The target is a DNA binding protein from unclassified Bastillevirinae.

Target sequence: MKVYTVEELCGGYERHLVYAGIDEKEAYRLAAKSIVDEMSVEIKVWKNGVELFEEFIDHEYPYSYRDRHLHIC

Starting nanobody (numbered sequentially, like the target): QVQLQESGGGLVQAGGSLRLSCTASGRVSNIAIYGWFRQAPGKEREFVATVMAFFGFTDYADSVKGRFTISRDNAKNTVYLQMNSLKPEDTAVYYCAADDGYAIYDADQFDYWGQGTQVTVSS

Folding the sequences together gives this model.
Amino acid sequence: MKVYTVEELCGGYERHLVYAGIDEKEAYRLAAKSIVDEMSVEIKVWKNGVELFEEFIDHEYPYSYRDRHLHIC
Amino acid sequence: QVQLQESGGGLVQAGGSLRLSCTASGRVSNIAIYGWFRQAPGKEREFVATVMAFFGFTDYADSVKGRFTISRDNAKNTVYLQMNSLKPEDTAVYYCAADDGYAIYDADQFDYWGQGTQVTVSS
């Protein structure tokens, strides 16, 4: 079972956990809210205690790597 | 301070297709989610579809799954609703909506609205 964590960066140095759970869409909804509030986010995916994936989203360039690649063309 | 403008509505025969467009202007960086809602005469607005502004996650009402597709073009600040296999029951005014927070399915949670575009599906 995959677990998602979302941390937002406050003031450039503090990390606040805003989501930890199994609902992927809820994790990304809360990440989007942090981005609109001008905080960068780090999203991680875990399985059996092992990190499978991580993504950092800069609030000034807030599209995922997948979406950014689609818009560059 | 976000403005939404719909276009693409009209009259179509059952089984036909239409594509609606919604262009956002103003402080579009404040938008976390876009949605489409519809309202038939004498009924409340109902959820049709949503897409997250920064991510490709979508949701659909059960009544439109497999027939309607929501998408976005971030370069144009435009959200689309492709409506295929239209039924007379799809006849309604379609509204574009946007929000900067946790809005999902409840029309009352969305802060920004377009003026609506009429879709009429004849049998």

All structures and effects described here come from a structural model, so they are predictions that no experiment has verified.

## Mutant 1: S29N and F55H

In the binder's CDR1, S29 only grazes the target's V36. In CDR2, F55 packs against target residues Y28, A31, A32, I35 and I43.

Predicted affinity is lower than for the starting design, and the model cannot place this mutant with confidence. Neither mutation is tested alone, but F55H is the likelier cause, since it puts a smaller, polar ring into a largely hydrophobic patch.

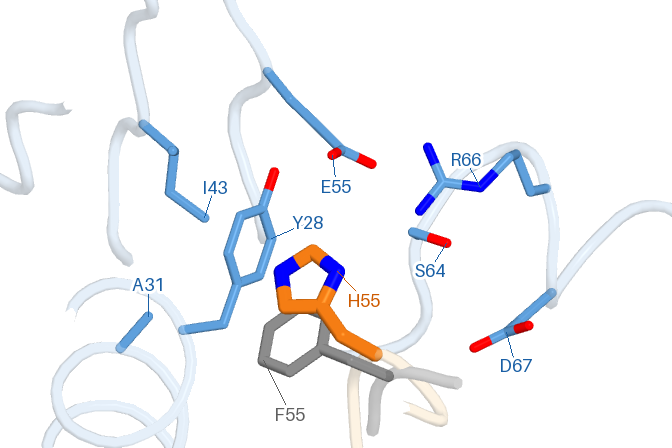
F55H laid onto the earlier design's pose near target Y28, A31 and I43, with the old side chain gray, the new one orange and target residues blue. Only one of the repeated predictions is pictured each time, with dashes for its possible hydrogen bonds; the discussion ignores those that don't recur across predictions.

## Mutant 2: M52I and F55L

Binder M52, in CDR2, lies against the target's K25, Y28 and R29. It is mutated along with F55, the ring in the hydrophobic patch.

The pair is predicted to destabilize the complex, and again no reliable pose emerges. Both new side chains are hydrophobic, so shape may matter as well as greasiness. Leucine lacks phenylalanine's broad, flat face, though this mutant alone cannot say which mutation is responsible.

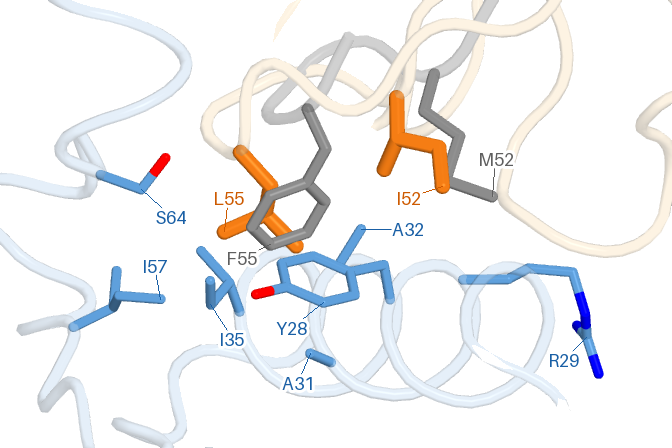
F55L and M52I, with target Y28, R29, A31, A32 and I35.

## Mutant 3: F57K

F57, also in the binder's CDR2, rests on E24, K25 and Y28 of the target's helix.

This mutant is less likely to bind, by the model, and its pose is uncertain. Lysine could in principle pair with E24, but it gives up the aromatic packing and brings a positive charge near K25. Either could account for the loss.

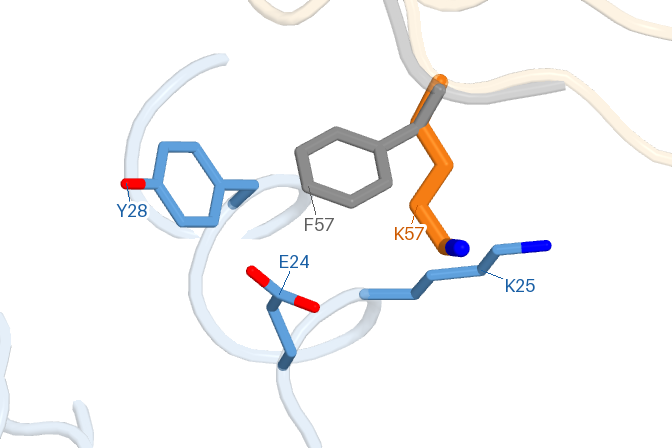
F57K laid onto the earlier design's pose, beside target E24, K25 and Y28.

## Mutant 4: F57K and Y102F

The same mutation of F57 is combined with one in CDR3, where binder Y102 packs against the target's R29, L30 and K33.

The predicted effect is negative, with no trustworthy pose. F57K is enough to explain that, so all we learn about removing the Y102 hydroxyl is that it does not rescue the design.

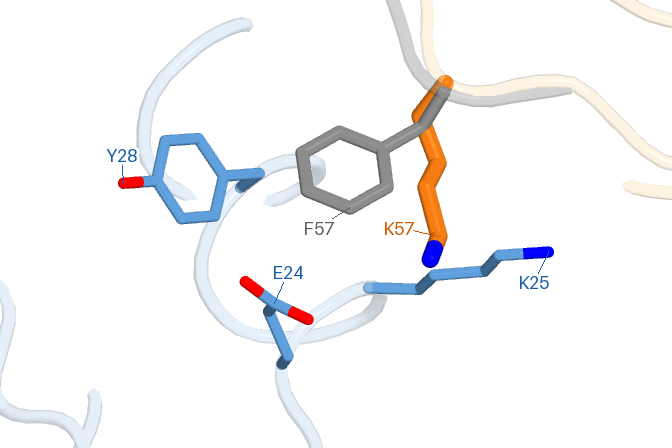
F57K from the double mutant, laid onto the earlier design's pose with target E24, K25 and Y28.

## Mutant 5: M52I

Here the binder's M52, which touches target K25, Y28 and R29, is mutated by itself.

Predicted affinity is higher, and this becomes the best design so far. I52 touches the same residues, so the contacts do not explain the gain. A compact, branched side chain may fill the space with less flexibility to lose on binding. The result also points to F55L as the problem in mutant 2.

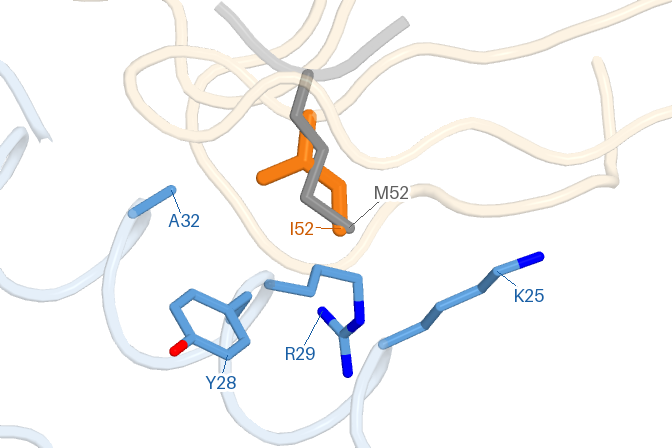
M52I, with target K25, Y28, R29 and A32.

## Mutant 6: D59Y and Y102K

With M52I in place, binder D59 in CDR2 forms a salt bridge with the target's K25, and Y102 leans on the target's K33.

Together these mutations are predicted to stabilize the complex, and both are carried forward. Y59 packs against K25, while K102 makes only glancing contact with target R29. Binder I104 also reaches K25, and I52 loses touch with R29.

A ring lying along a lysine's carbon chain can plausibly replace an exposed salt bridge, which water weakens anyway. The credit cannot be divided between the two mutations, however.

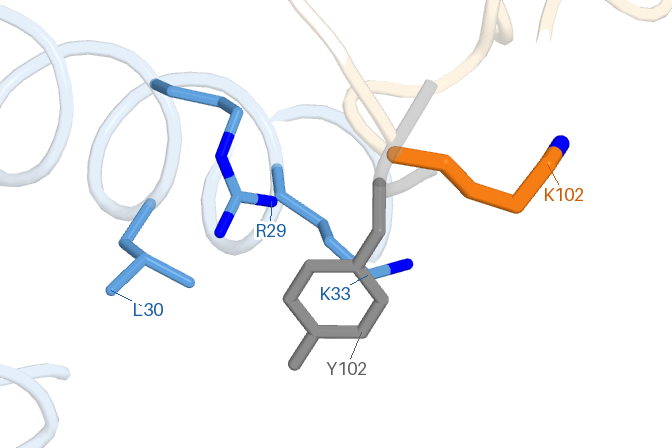
Y102K, with target R29, L30 and K33.

## Mutant 7: S29R

Back in CDR1, the binder's S29 has little contact beyond brushing target V36.

The arginine mutant is more likely to bind, by the model, and is the new best design so far. Binder R29 forms a salt bridge with the target's E38. Elsewhere, I52 regains target R29, F57 packs on K25, and T58 makes a backbone hydrogen bond to K25. The binder gives up the I104 contact with K25 and a backbone hydrogen bond between F54 and target S64.

A long, positive side chain probably helps by reaching an acidic edge of the site that serine cannot.

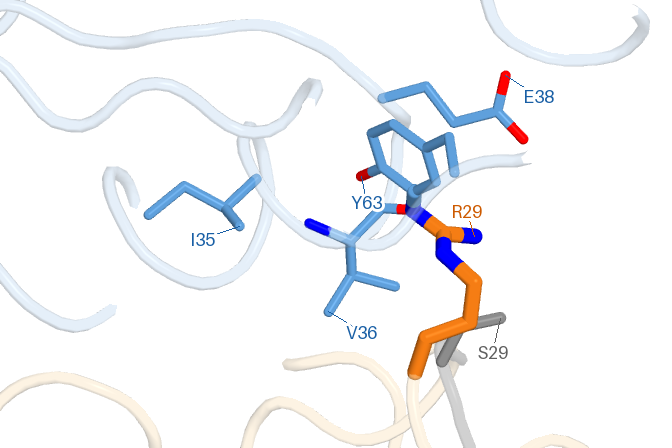
S29R, with target I35, V36, E38 and Y63.

## Mutant 8: T58W

Binder T58, in CDR2, contributes that backbone hydrogen bond to the target's K25.

With tryptophan here, predicted affinity drops. W58 packs against target H71 and hydrogen-bonds to it, but the pose shifts. The bond to K25 goes, as do the contacts of I52 with target R29 and F57 with K25, while binder I104 and Y105 move onto K25. The large ring seems to gain its new partner at the expense of CDR2's fit on the helix.

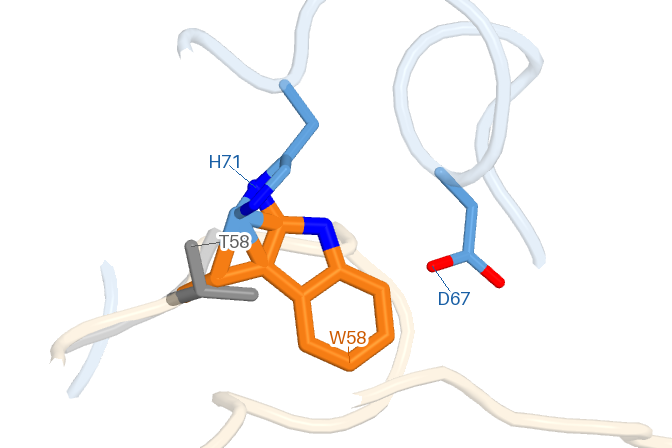
T58W, with the old binder laid onto the new pose and target D67 and H71 shown.

## Mutant 9: D100Y

D100 sits in the binder's CDR3, in marginal contact with target K33 and V36.

The predicted effect is strongly negative. Y100 touches those residues just as lightly, yet the binder shifts. I52 leaves target R29, both F57 and T58 leave K25, and only I104 gains a contact, with K25.

The local contacts do not explain so large a loss. Aspartate may support the shape of CDR3 or complement the charge of K33, or tyrosine may simply be too bulky.

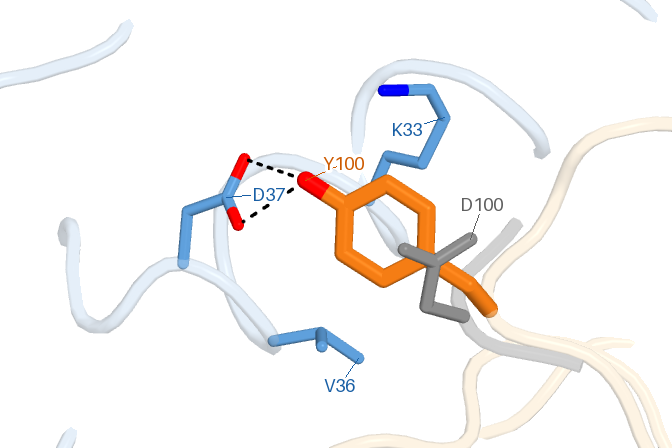
D100Y, with target K33, V36 and D37.

## Mutant 10: I52F

In the best design so far, binder I52 nestles against the target's Y28 and R29.

Phenylalanine is predicted to destabilize the complex. It keeps those neighbors, but the pose moves. Binder R29 now packs on target I35 and hydrogen-bonds to its backbone, and F54 reaches target Y63. Meanwhile F55 loses I35, and F57 and T58 lose K25. The ring is probably too large for a spot that suits isoleucine, and displaces the rest of CDR2.

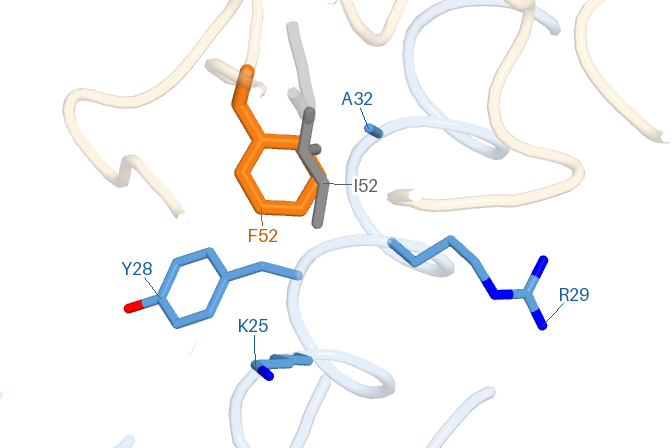
I52F, with target K25, Y28, R29 and A32.

## Mutant 11: N30S and F54M

Binder N30, in CDR1, skims the target's V36. F54, in CDR2, packs against target A32, I35 and V36.

Predicted affinity rises, and both mutations join the best design so far. S30 remains peripheral, whereas M54 keeps I35 and trades A32 and V36 for the target's I57, P62 and S64. Binder I33 gains contact with target R29, and F55 loses I35.

Flexible methionine may fit between the helix and the nearby strand and loop better than a rigid ring does. That makes F54M the more plausible contributor, although it is not tested without N30S.

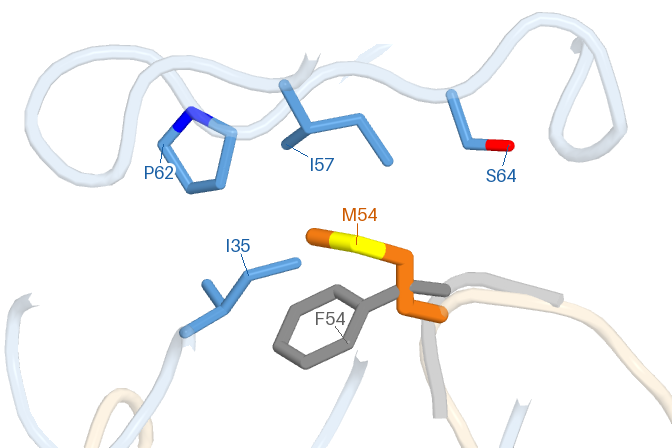
F54M, with the old binder laid onto the new pose, among target I35, I57, P62 and S64.

## Mutant 12: T58D

The binder's T58 is still hydrogen-bonded through its backbone to target K25.

Predicted affinity is essentially unchanged, and threonine stays. D58 keeps the bond and adds no salt bridge, while binder I33 loses its contact with target R29. Because the bond uses the main chain, another small side chain can presumably serve equally well.

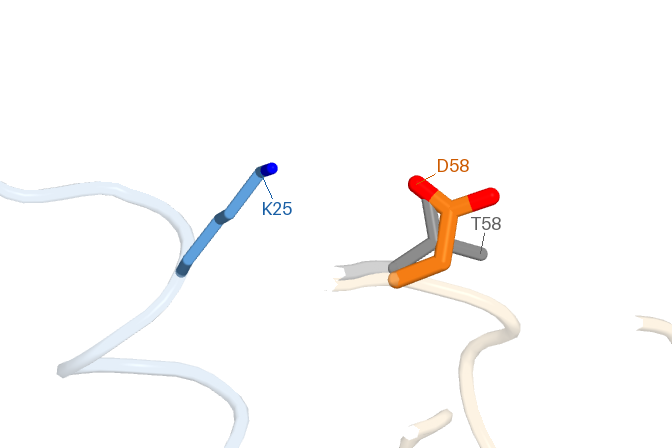
T58D, with target K25.

## Mutant 13: I31F and G101S

Binder I31, in CDR1, hardly touches target V36. G101, in CDR3, makes a backbone hydrogen bond to the target's R29.

By the model, this mutant is far less likely to bind, and it has no dependable pose. Glycine may allow a backbone shape or close approach that serine cannot, and phenylalanine may crowd CDR1. Either or both could be responsible.

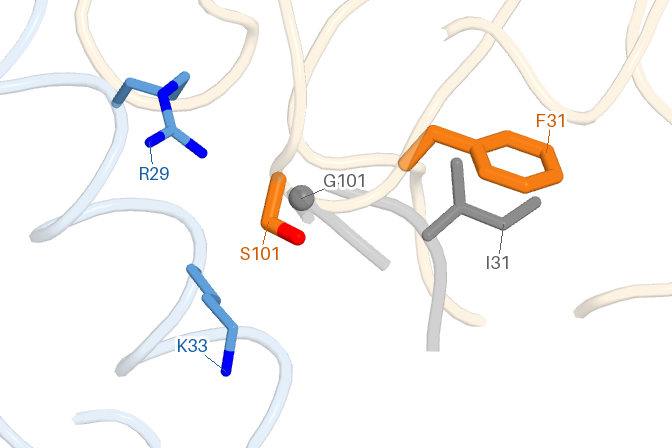
G101S and I31F, with target R29 and K33.

## Mutant 14: R29K

In the best design so far, binder R29 hydrogen-bonds to the backbone of target H59 instead of pairing with E38.

The predicted effect is neutral, so arginine is kept. K29 loses that bond and only brushes target V36 and E60. This suggests that a long, positive side chain near the acidic residues matters more than any particular bond.

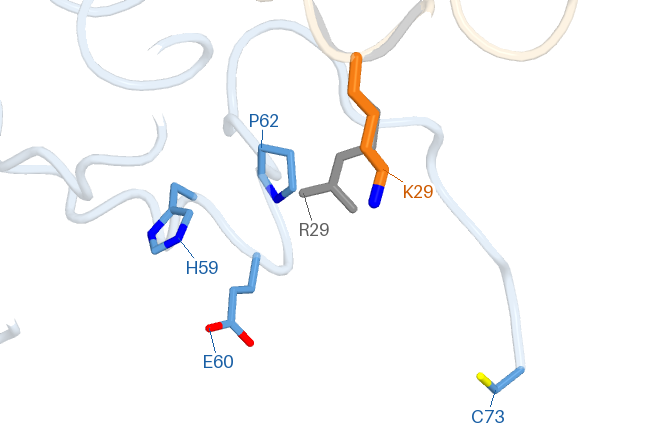
Binder R29K, with target H59, E60, P62 and C73.

## Mutant 15: T58Y and K102Q

Binder T58 has its backbone bond to target K25, and K102 sits loosely by target R29 and K33.

This combination lowers predicted affinity. Both positions keep their contacts and binder M54 adds one with target Y63, so the contacts offer no explanation. A second unfavorable result with a ring at 58 hints that bulk is unwelcome there, but K102Q could also contribute.

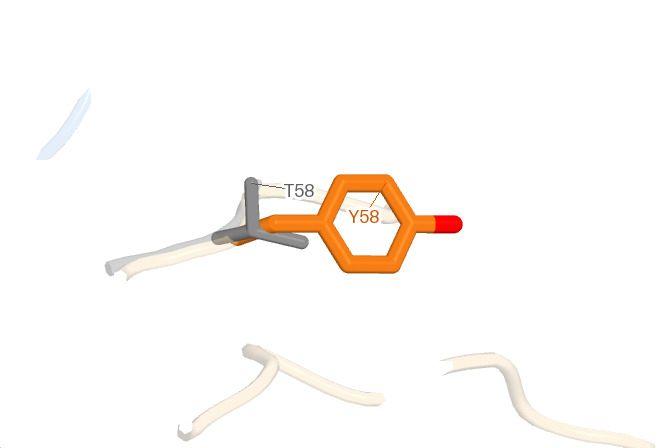
T58Y, with no target residue close enough to be drawn.

## Mutant 16: I52T and I104L

Binder I52 packs against target Y28 and R29, and I104, in CDR3, also lies against R29.

The mutations are predicted to destabilize the complex. T52 loses Y28 and only grazes R29, while L104 keeps its contact. Binder M54 gains target A32, and F55 loses I43. Threonine is smaller and more polar than isoleucine and probably underfills the site, though I104L cannot be ruled out.

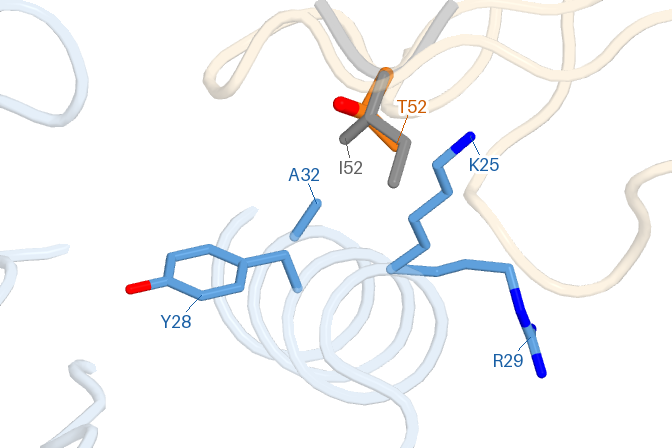
I52T, with target K25, Y28, R29 and A32.

## What this target wants from a binder

The best design overall is mutant 11, carrying S29R, N30S, M52I, F54M, D59Y and Y102K. Its predicted affinity is much higher than the starting design's, and its interface is modelled with confidence.

Final sequence: QVQLQESGGGLVQAGGSLRLSCTASGRVRSIAIYGWFRQAPGKEREFVATVIAMFGFTYYADSVKGRFTISRDNAKNTVYLQMNSLKPEDTAVYYCAADDGKAIYDADQFDYWGQGTQVTVSS

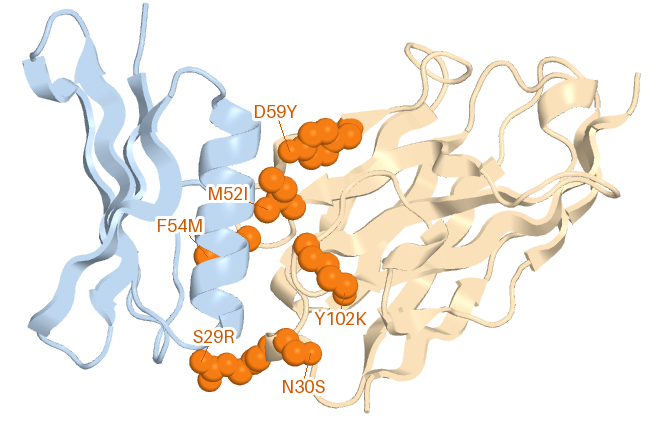
The final complex, with the target pale blue, the binder pale orange and side chains that differ from the start as orange spheres.

The predictions favor a hydrophobic CDR2 laid along the target's helix. Binder F55 sits at the center, touching target Y28, A31, A32, I43, I57, S64 and R66, and F57 covers E24, K25, Y28 and R66. Both appear best left aromatic. Position 52 favors isoleucine, a medium-sized hydrophobic residue, against target Y28 and R29. Methionine at 54 and tyrosine at 59 fit well, although each arrives with a second mutation.

Around that core, the model prefers a long, positive side chain at binder position 29 and a small one at 58, whose backbone bonds to target K25. CDR3 holds the target's R29 through the G101 backbone and I104. Binder D100 is worth keeping over tyrosine, even though it lies near the like charge of target D37.

The predictions argue against histidine or leucine at 55, lysine at 57, large rings at 52, 58 or 100, and the pairs I31F with G101S and I52T with I104L. New contacts at the edge do not appear to pay when they pull CDR2 away from the target's K25 and R29.